The starting design was a helical minibinder of 79 residues, set against a VOC family protein from Pseudomonadota.

Target sequence: MLAYVTVGTNDLERARGFYRELFALIGVRETFERYDGRYVGFGTEEGVWRFGVAEPYEGGEAHPGSGIMAAIEASDPAQAKALYDKAIELGAICDGPPGPRLKGAVTCAYVRDLDGNKLNFFCHGSEG

Starting design: SSDREIVSWMNELLEVLRDPNVTQEEVEDIEAISVALLMRLSLKTQKQFAKNLAAMAKEYGNKDMEELLRILEAMIANQ

Predicted complex (target, then binder):
């Protein structure tokens, strides 16, 4: 399975360090690299990735794979908060604190990564 | 989560898309969350869900469901 979401950066080593530390909380690691290191993929199985980090070709604007926001699943509200807190610690900017969204269908927490990409850490339901 | 649990969660999200008061921010959230969830489904379940989603999108004339279907069809094609 090679379906994925990709976020862009103008400083790949900074961005991959951010995502490496963040994704370690949920057992997700670097599993793919291409284009002389200008694309790094993260997942749980070697050669398969669900989240990509890429520099734009020749310094142009990065083109995300499926949209302007990347959703990252947490197992429960505590993990969603842990991802949010870790992202802030790593230099991300709050774009919405942890809480219920979508009429209680999900818990979400939002940050902007070091390149301004919007991330949503989400889990099923609201905190019970 | 099992495929069954993920499909149940997806159906909750689709009910939000049917709400005539759904906001554009909510649509964008649902789309991003749906990408993450649908990627975890087996190919068999992805295909079944695509059939159901196509039927719902047509029945309700729902453009947001049509967009989600296009995304899912692309996921299936890349397997």
């Amino acid at each position: 399975m090679l379906a994925y979401v990709t976020v862009g950066t103008n400083d790949l080593e900074r961005a991959r360090g951010f995502y490496r530390e963040l994704f370690a909380l949920i057992g997700v690691r670097e599993t793919f690299e291409r284009y002389d290191g200008r694309y790094v993929g993260f997942g749980t199985e070697e050669g398969v990735w669900r989240f990509g980090v890429a520099e734009p070709y020749e310094g142009g604007e990065a083109h995300p794979g499926s949209g302007i926001m990347a959703a990252i699943e947490a197992s429960d509200p505590a993990q969603a908060k842990a991802l949010y807190d870790k992202a802030i610690e790593l230099g991300a900017i709050c774009d919405g604190p942890p809480g219920p969204r979508l009429k209680g269908a999900v818990t979400c927490a939002y940050v902007r990564d070091l390149d301004g990409n919007k991330l949503n850490f989400f889990c099923h339901g609201s905190e019970g | 989560s099992s495929d069954r649990e993920i499909v149940s969660w997806m159906n909750e999200l689709l009910e939000v898309l049917r709400d005539p008061n759904v906001t554009q921010e909510e649509v964008e959230d649902i789309e991003a969350i749906s990408v993450a969830l649908l990627m975890r489904l087996s190919l068999k379940t992805q295909k079944q869900f695509a059939k159901n989603l196509a039927a719902m999108a047509k029945e309700y004339g729902n453009k947001d469901m049509e967009e989600l279907l296009r995304i899912l069809e692309a996921m299936i094609a890349n397997q």

Every structure and effect on binding described here was computed, not measured in an experiment.

The binder's second helix lay across the target's strands, with I33, A36 and L37 gathered around target F122. At either end, binder D29 hydrogen-bonded to target Y110 and binder R40 formed a salt bridge with target E73. The first helix added W9 and E12 beside target H124. Below, residues belong to the binder unless marked as the target's.

The first variant combined L13F, E26R and I33V. L13 had grazed the target, E26 had rested on target L102, and I33 on target V106 and F122. It ranked far lower, and no reliable pose emerged. Shortening I33 may have loosened the hydrophobic center, though any of the swaps could have been responsible.

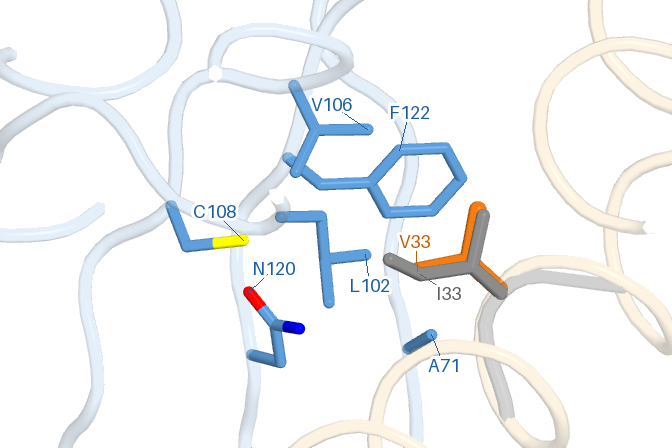
I33V laid onto the starting pose near target V106 and F122, with the old side chain gray, the new one orange and target residues blue. Dashes in these pictures mark polar contacts in a single prediction; only those that persist from model to model count as bonds in the text.

Next came W9F, where the tryptophan had spread over target E73, V106, F122, C123 and H124. Predicted binding was far stronger, and this became the working design. Phenylalanine kept target V106, F122 and H124 and gave up the others, suggesting that a compact ring fitted more comfortably despite touching less.

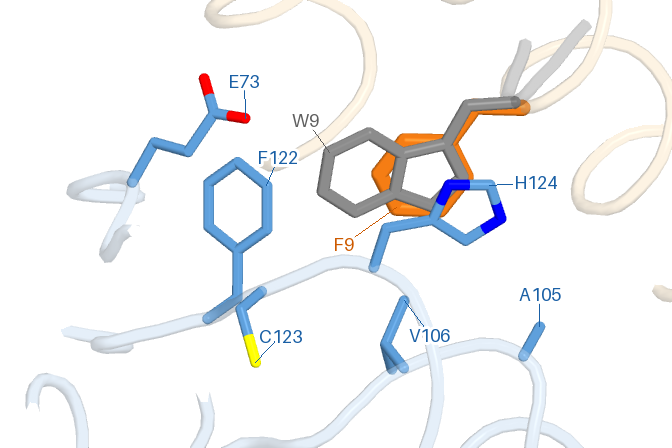
W9F beside target V106, F122 and H124.

E25Q, V35A and L37E all changed the second helix. E25 had no lasting contact, V35 brushed target Y4, and L37 leaned on target F122. Predicted affinity fell sharply, and the binder could not be placed with confidence. A carboxylate against an aromatic ring is a plausible cause, since burying charge is costly.

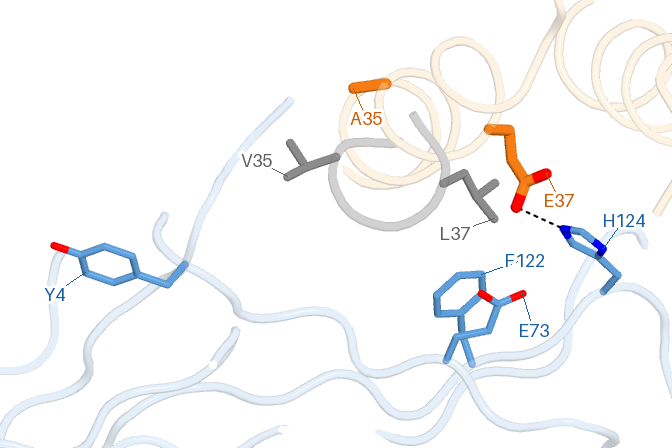
L37E and V35A with target Y4, E73 and F122.

Another variant carried E12K, E28Q and D29L. E12 had hydrogen-bonded to target H124 and D29 to target Y110, while E28 skimmed target G67 and M69. The combination ranked far lower and gave no dependable pose. Leucine cannot make the aspartate's hydrogen bond, though removing three negative charges may also have mattered.

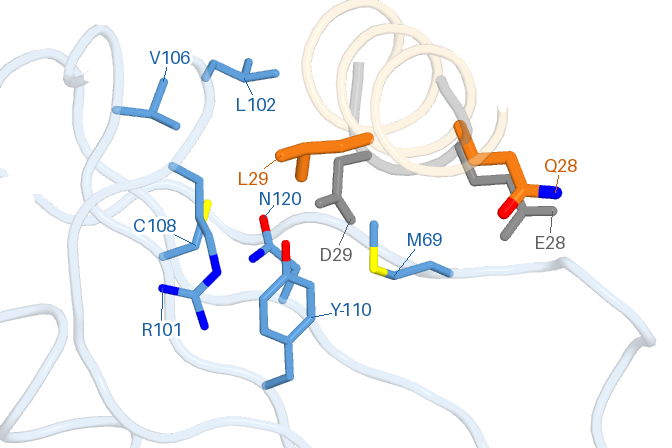
D29L and E28Q near target M69, L102 and Y110.

E28I alone replaced the glutamate at the fringe of target G67 and M69. It was predicted to be very harmful. Isoleucine touched the same pair just as lightly, and M39 picked up target A3, so the contacts do not explain the drop.

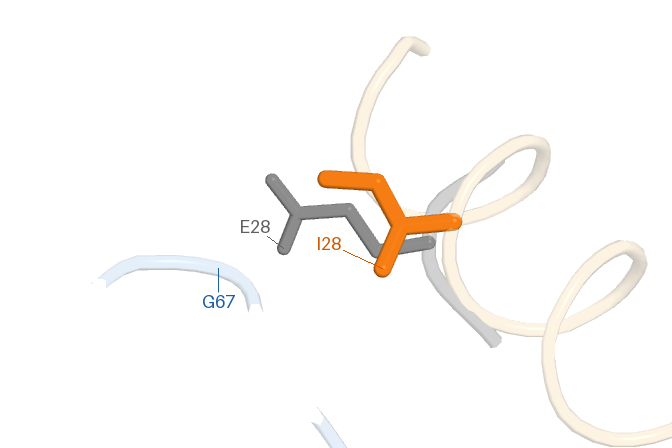
E28I next to target G67.

On the first helix, V16F enlarged a valine that sat against target L102. Predicted affinity was higher, and the swap joined the working design. The ring extended along target L102, K103 and A105. That broader coverage apparently outweighed losses elsewhere, including the salt bridge from D19 to target K103.

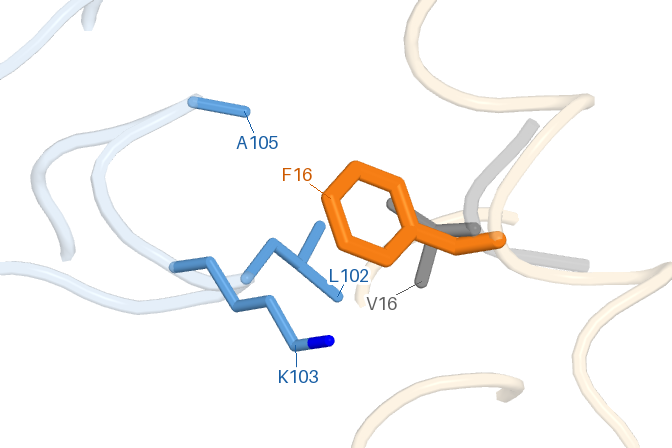
V16F with target L102, K103 and A105.

A32G, L38N and N78M were tried together. A32 had rested on target M69, L38 had no steady partner, and N78, on the fourth helix, just reached target L2. The variant ranked higher, so all three swaps were kept. G32 made only glancing contacts and N38 no stable ones, but M78 settled on target M1 and Y4, and I71 also met target Y4. M39 shifted from target Y4 to target R50, and R40 came near that same positively charged residue. The fourth helix's new hydrophobic footing may explain the gain, although no swap was tested alone.

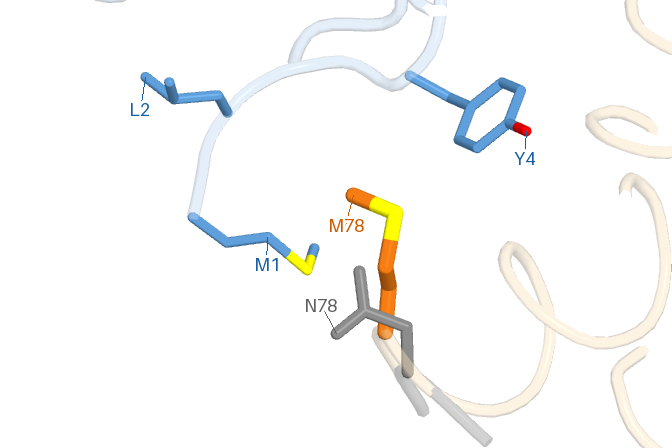
N78M near target M1, L2 and Y4.

F16W put a bigger ring where phenylalanine covered target L102, K103 and A105. Predicted binding was weaker. Tryptophan held the first two but lost target A105, perhaps because it could not lie as snugly.

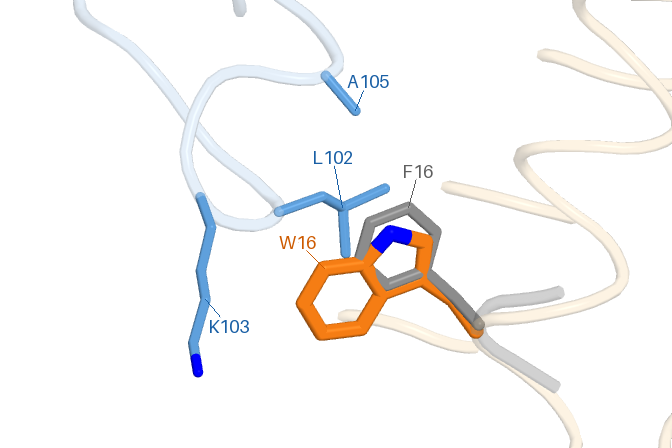
F16W alongside target L102, K103 and A105.

The next variant made F9Y, E12A and M78R. F9 had touched target V106, F122 and H124, E12 had hydrogen-bonded to target H124, and M78 had covered target M1 and Y4. It ranked far below the working design. Tyrosine lost target F122, and neither A12 nor R78 held a contact, so the cost was plausibly spread across all three sites.

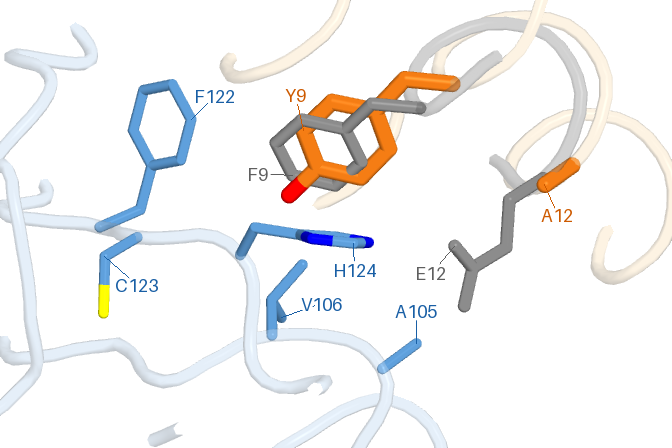
F9Y and E12A near target V106, F122 and H124.

F9H, I33L and A74V changed two residues that met target F122, along with an alanine that grazed target Y4. Predicted affinity was much lower. L33 kept target F122 and added target V106, V74 had no steady contact, and H9 retained only target H124. The more polar histidine is a reasonable suspect, though it was not isolated.

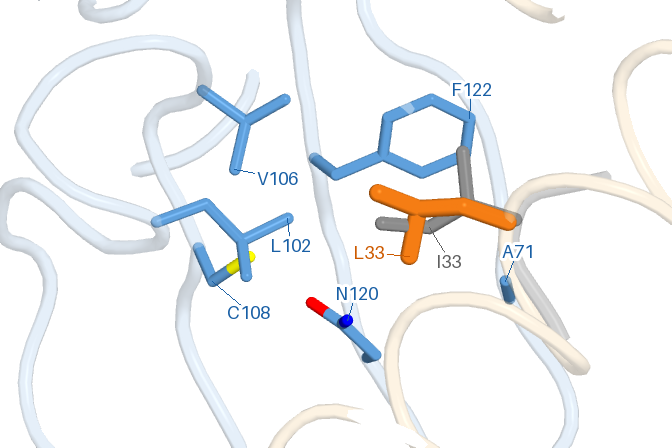
I33L among target A71, V106 and F122.

F9L came with V35I and A36L. F9 had sat in its site by target F122, V35 against target Y4, and A36 against target A71 and F122. The set was predicted to be very harmful, and no trustworthy pose resulted. Leucine may have crowded the alanine's narrow space, compounding the loss of the ring.

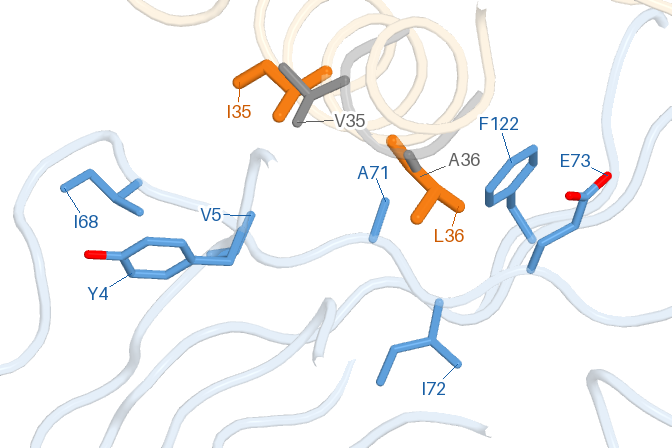
A36L and V35I with target Y4, A71 and F122.

L37S removed the leucine resting on target F122. Predicted binding weakened greatly, leaving the binder's position uncertain. Together with the earlier variant containing L37E, this suggests that position 37 needs a substantial nonpolar side chain.

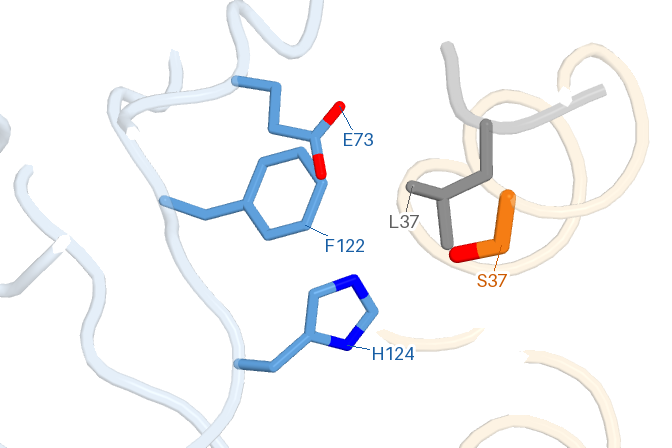
L37S near target E73, F122 and H124.

V35T exchanged a methyl group for a hydroxyl where valine lay against target Y4. The variant ranked lower. Threonine only brushed target Y4 and I68. Although A36 and M39 gained contact with target Y4, I71, M75 and M78 all lost it, so the valine probably helped hold that hydrophobic cluster together.

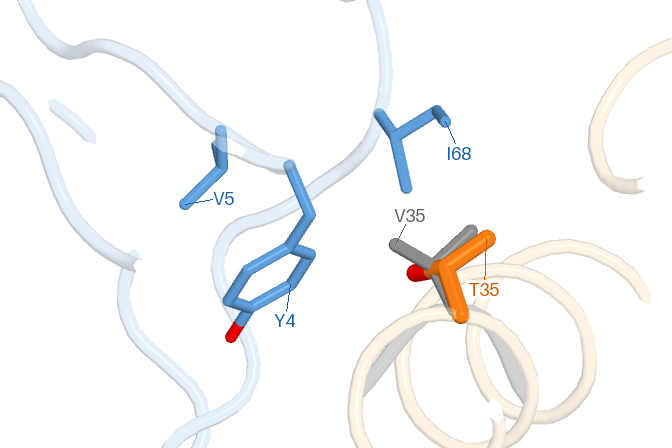
V35T beside target Y4, V5 and I68.

F9L was then tried alone, replacing the ring that met target V106, F122 and H124. Predicted affinity dropped steeply. Leucine reached only target H124, and E12 lost its hydrogen bond to that histidine. Being hydrophobic seems insufficient here without phenylalanine's reach and flat face.

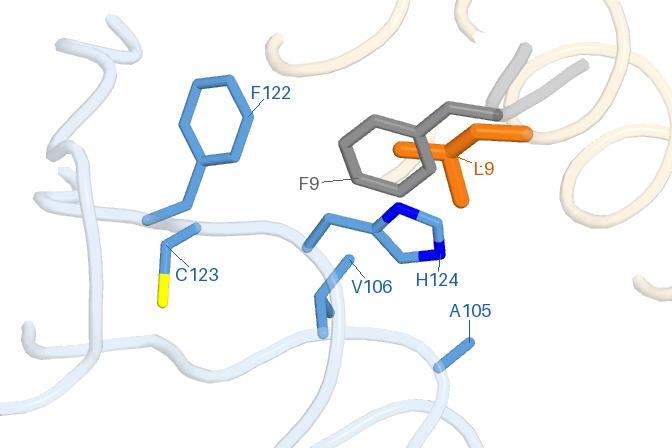
F9L with target V106, F122 and H124.

F9W, F16V and G32A restored three starting residues. The two phenylalanines had spanned the target from L102 to H124, while G32 skimmed target I68, M69 and A71. This ranked far lower. W9 added target C123 and a hydrogen bond to the backbone of target A105, V16 held only target L102, and A32 made light contact. Undoing two individually favorable swaps likely accounts for much of the loss.

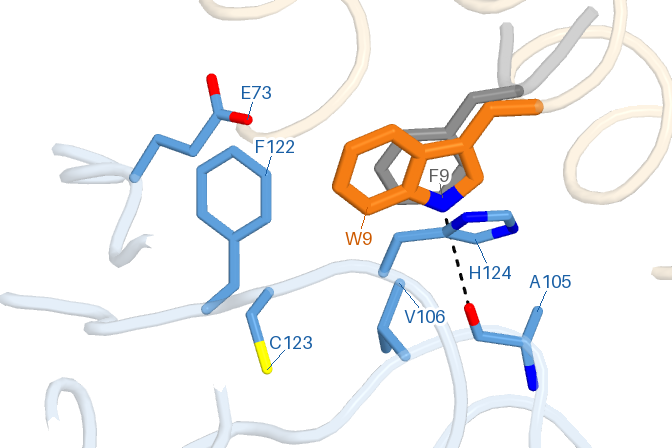
F9W near target A105, V106, F122 and H124.

F16G stripped away the side chain lying along target L102, K103 and A105. Predicted binding was far weaker. Glycine kept no lasting contact, and its flexibility may also have destabilized the helix. Of the residues tried here, phenylalanine appeared to be the best size.

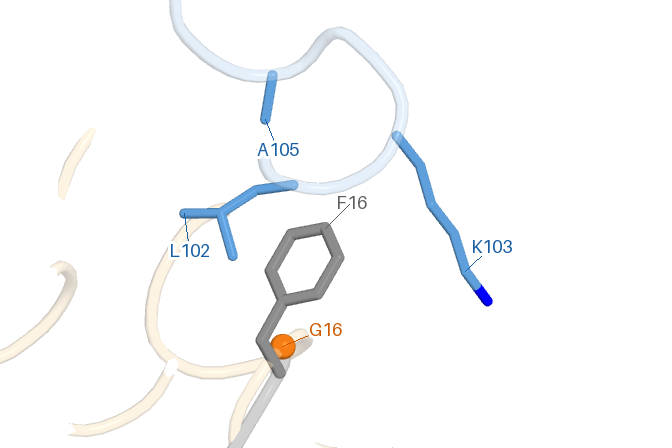
F16G beside target L102, K103 and A105.

F9Y, F16W and M78Y enlarged the residues touching target F122, A105 and Y4, respectively. Together they were predicted to be very harmful. Y9 kept only target H124, W16 again lost target A105, and Y78 merely grazed target L2. Each larger side chain touched less, which points to poor fit.

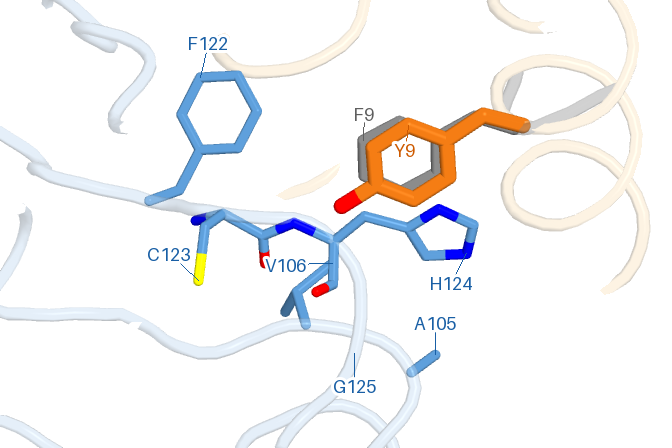
F9Y with target V106, F122 and H124.

A36Y placed a large ring where alanine nestled against target A71 and F122. It ranked far lower. Tyrosine kept both and added target Y4 and E73, but L37 lost target F122 and V35 lost target Y4. The ring probably wedged its neighbors away from the surface.

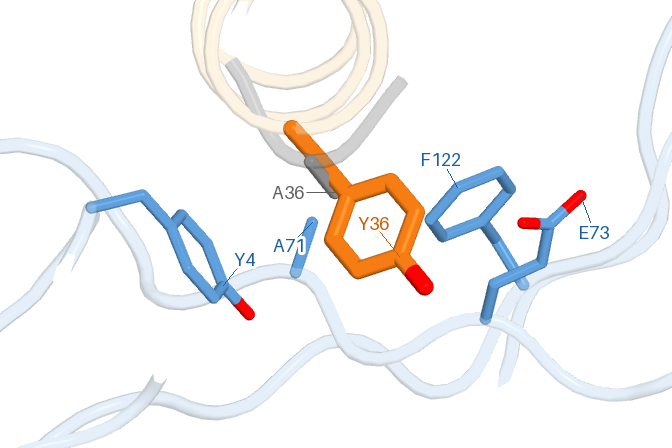
A36Y among target Y4, A71, E73 and F122.

The best design overall carried W9F, V16F, A32G, L38N and N78M. It ranked far higher than the start, and its interface was predicted with confidence.

Final design: SSDREIVSFMNELLEFLRDPNVTQEEVEDIEGISVALNMRLSLKTQKQFAKNLAAMAKEYGNKDMEELLRILEAMIAMQ

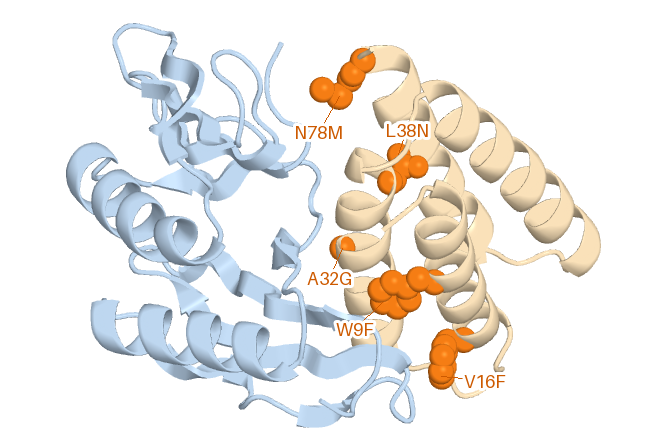
The whole final complex, with the target pale blue, the binder pale orange and side chains that differ from the start as orange spheres.

Against this target, the predictions favor phenylalanine at binder positions 9 and 16, the first against target V106, F122 and H124, the second along target L102, K103 and A105. They favor a nonpolar center of I33, a small A36 and L37 around target F122, and a second cluster of V35, I71, M75 and M78 around target Y4. The best design also retained polar links from E12 to target H124, D29 to target Y110 and R40 to target E73, though none was tested alone. The predictions argue against bulk at 36, polar side chains at 35 or 37, larger or smaller replacements for either phenylalanine, and isoleucine in place of the lightly touching E28.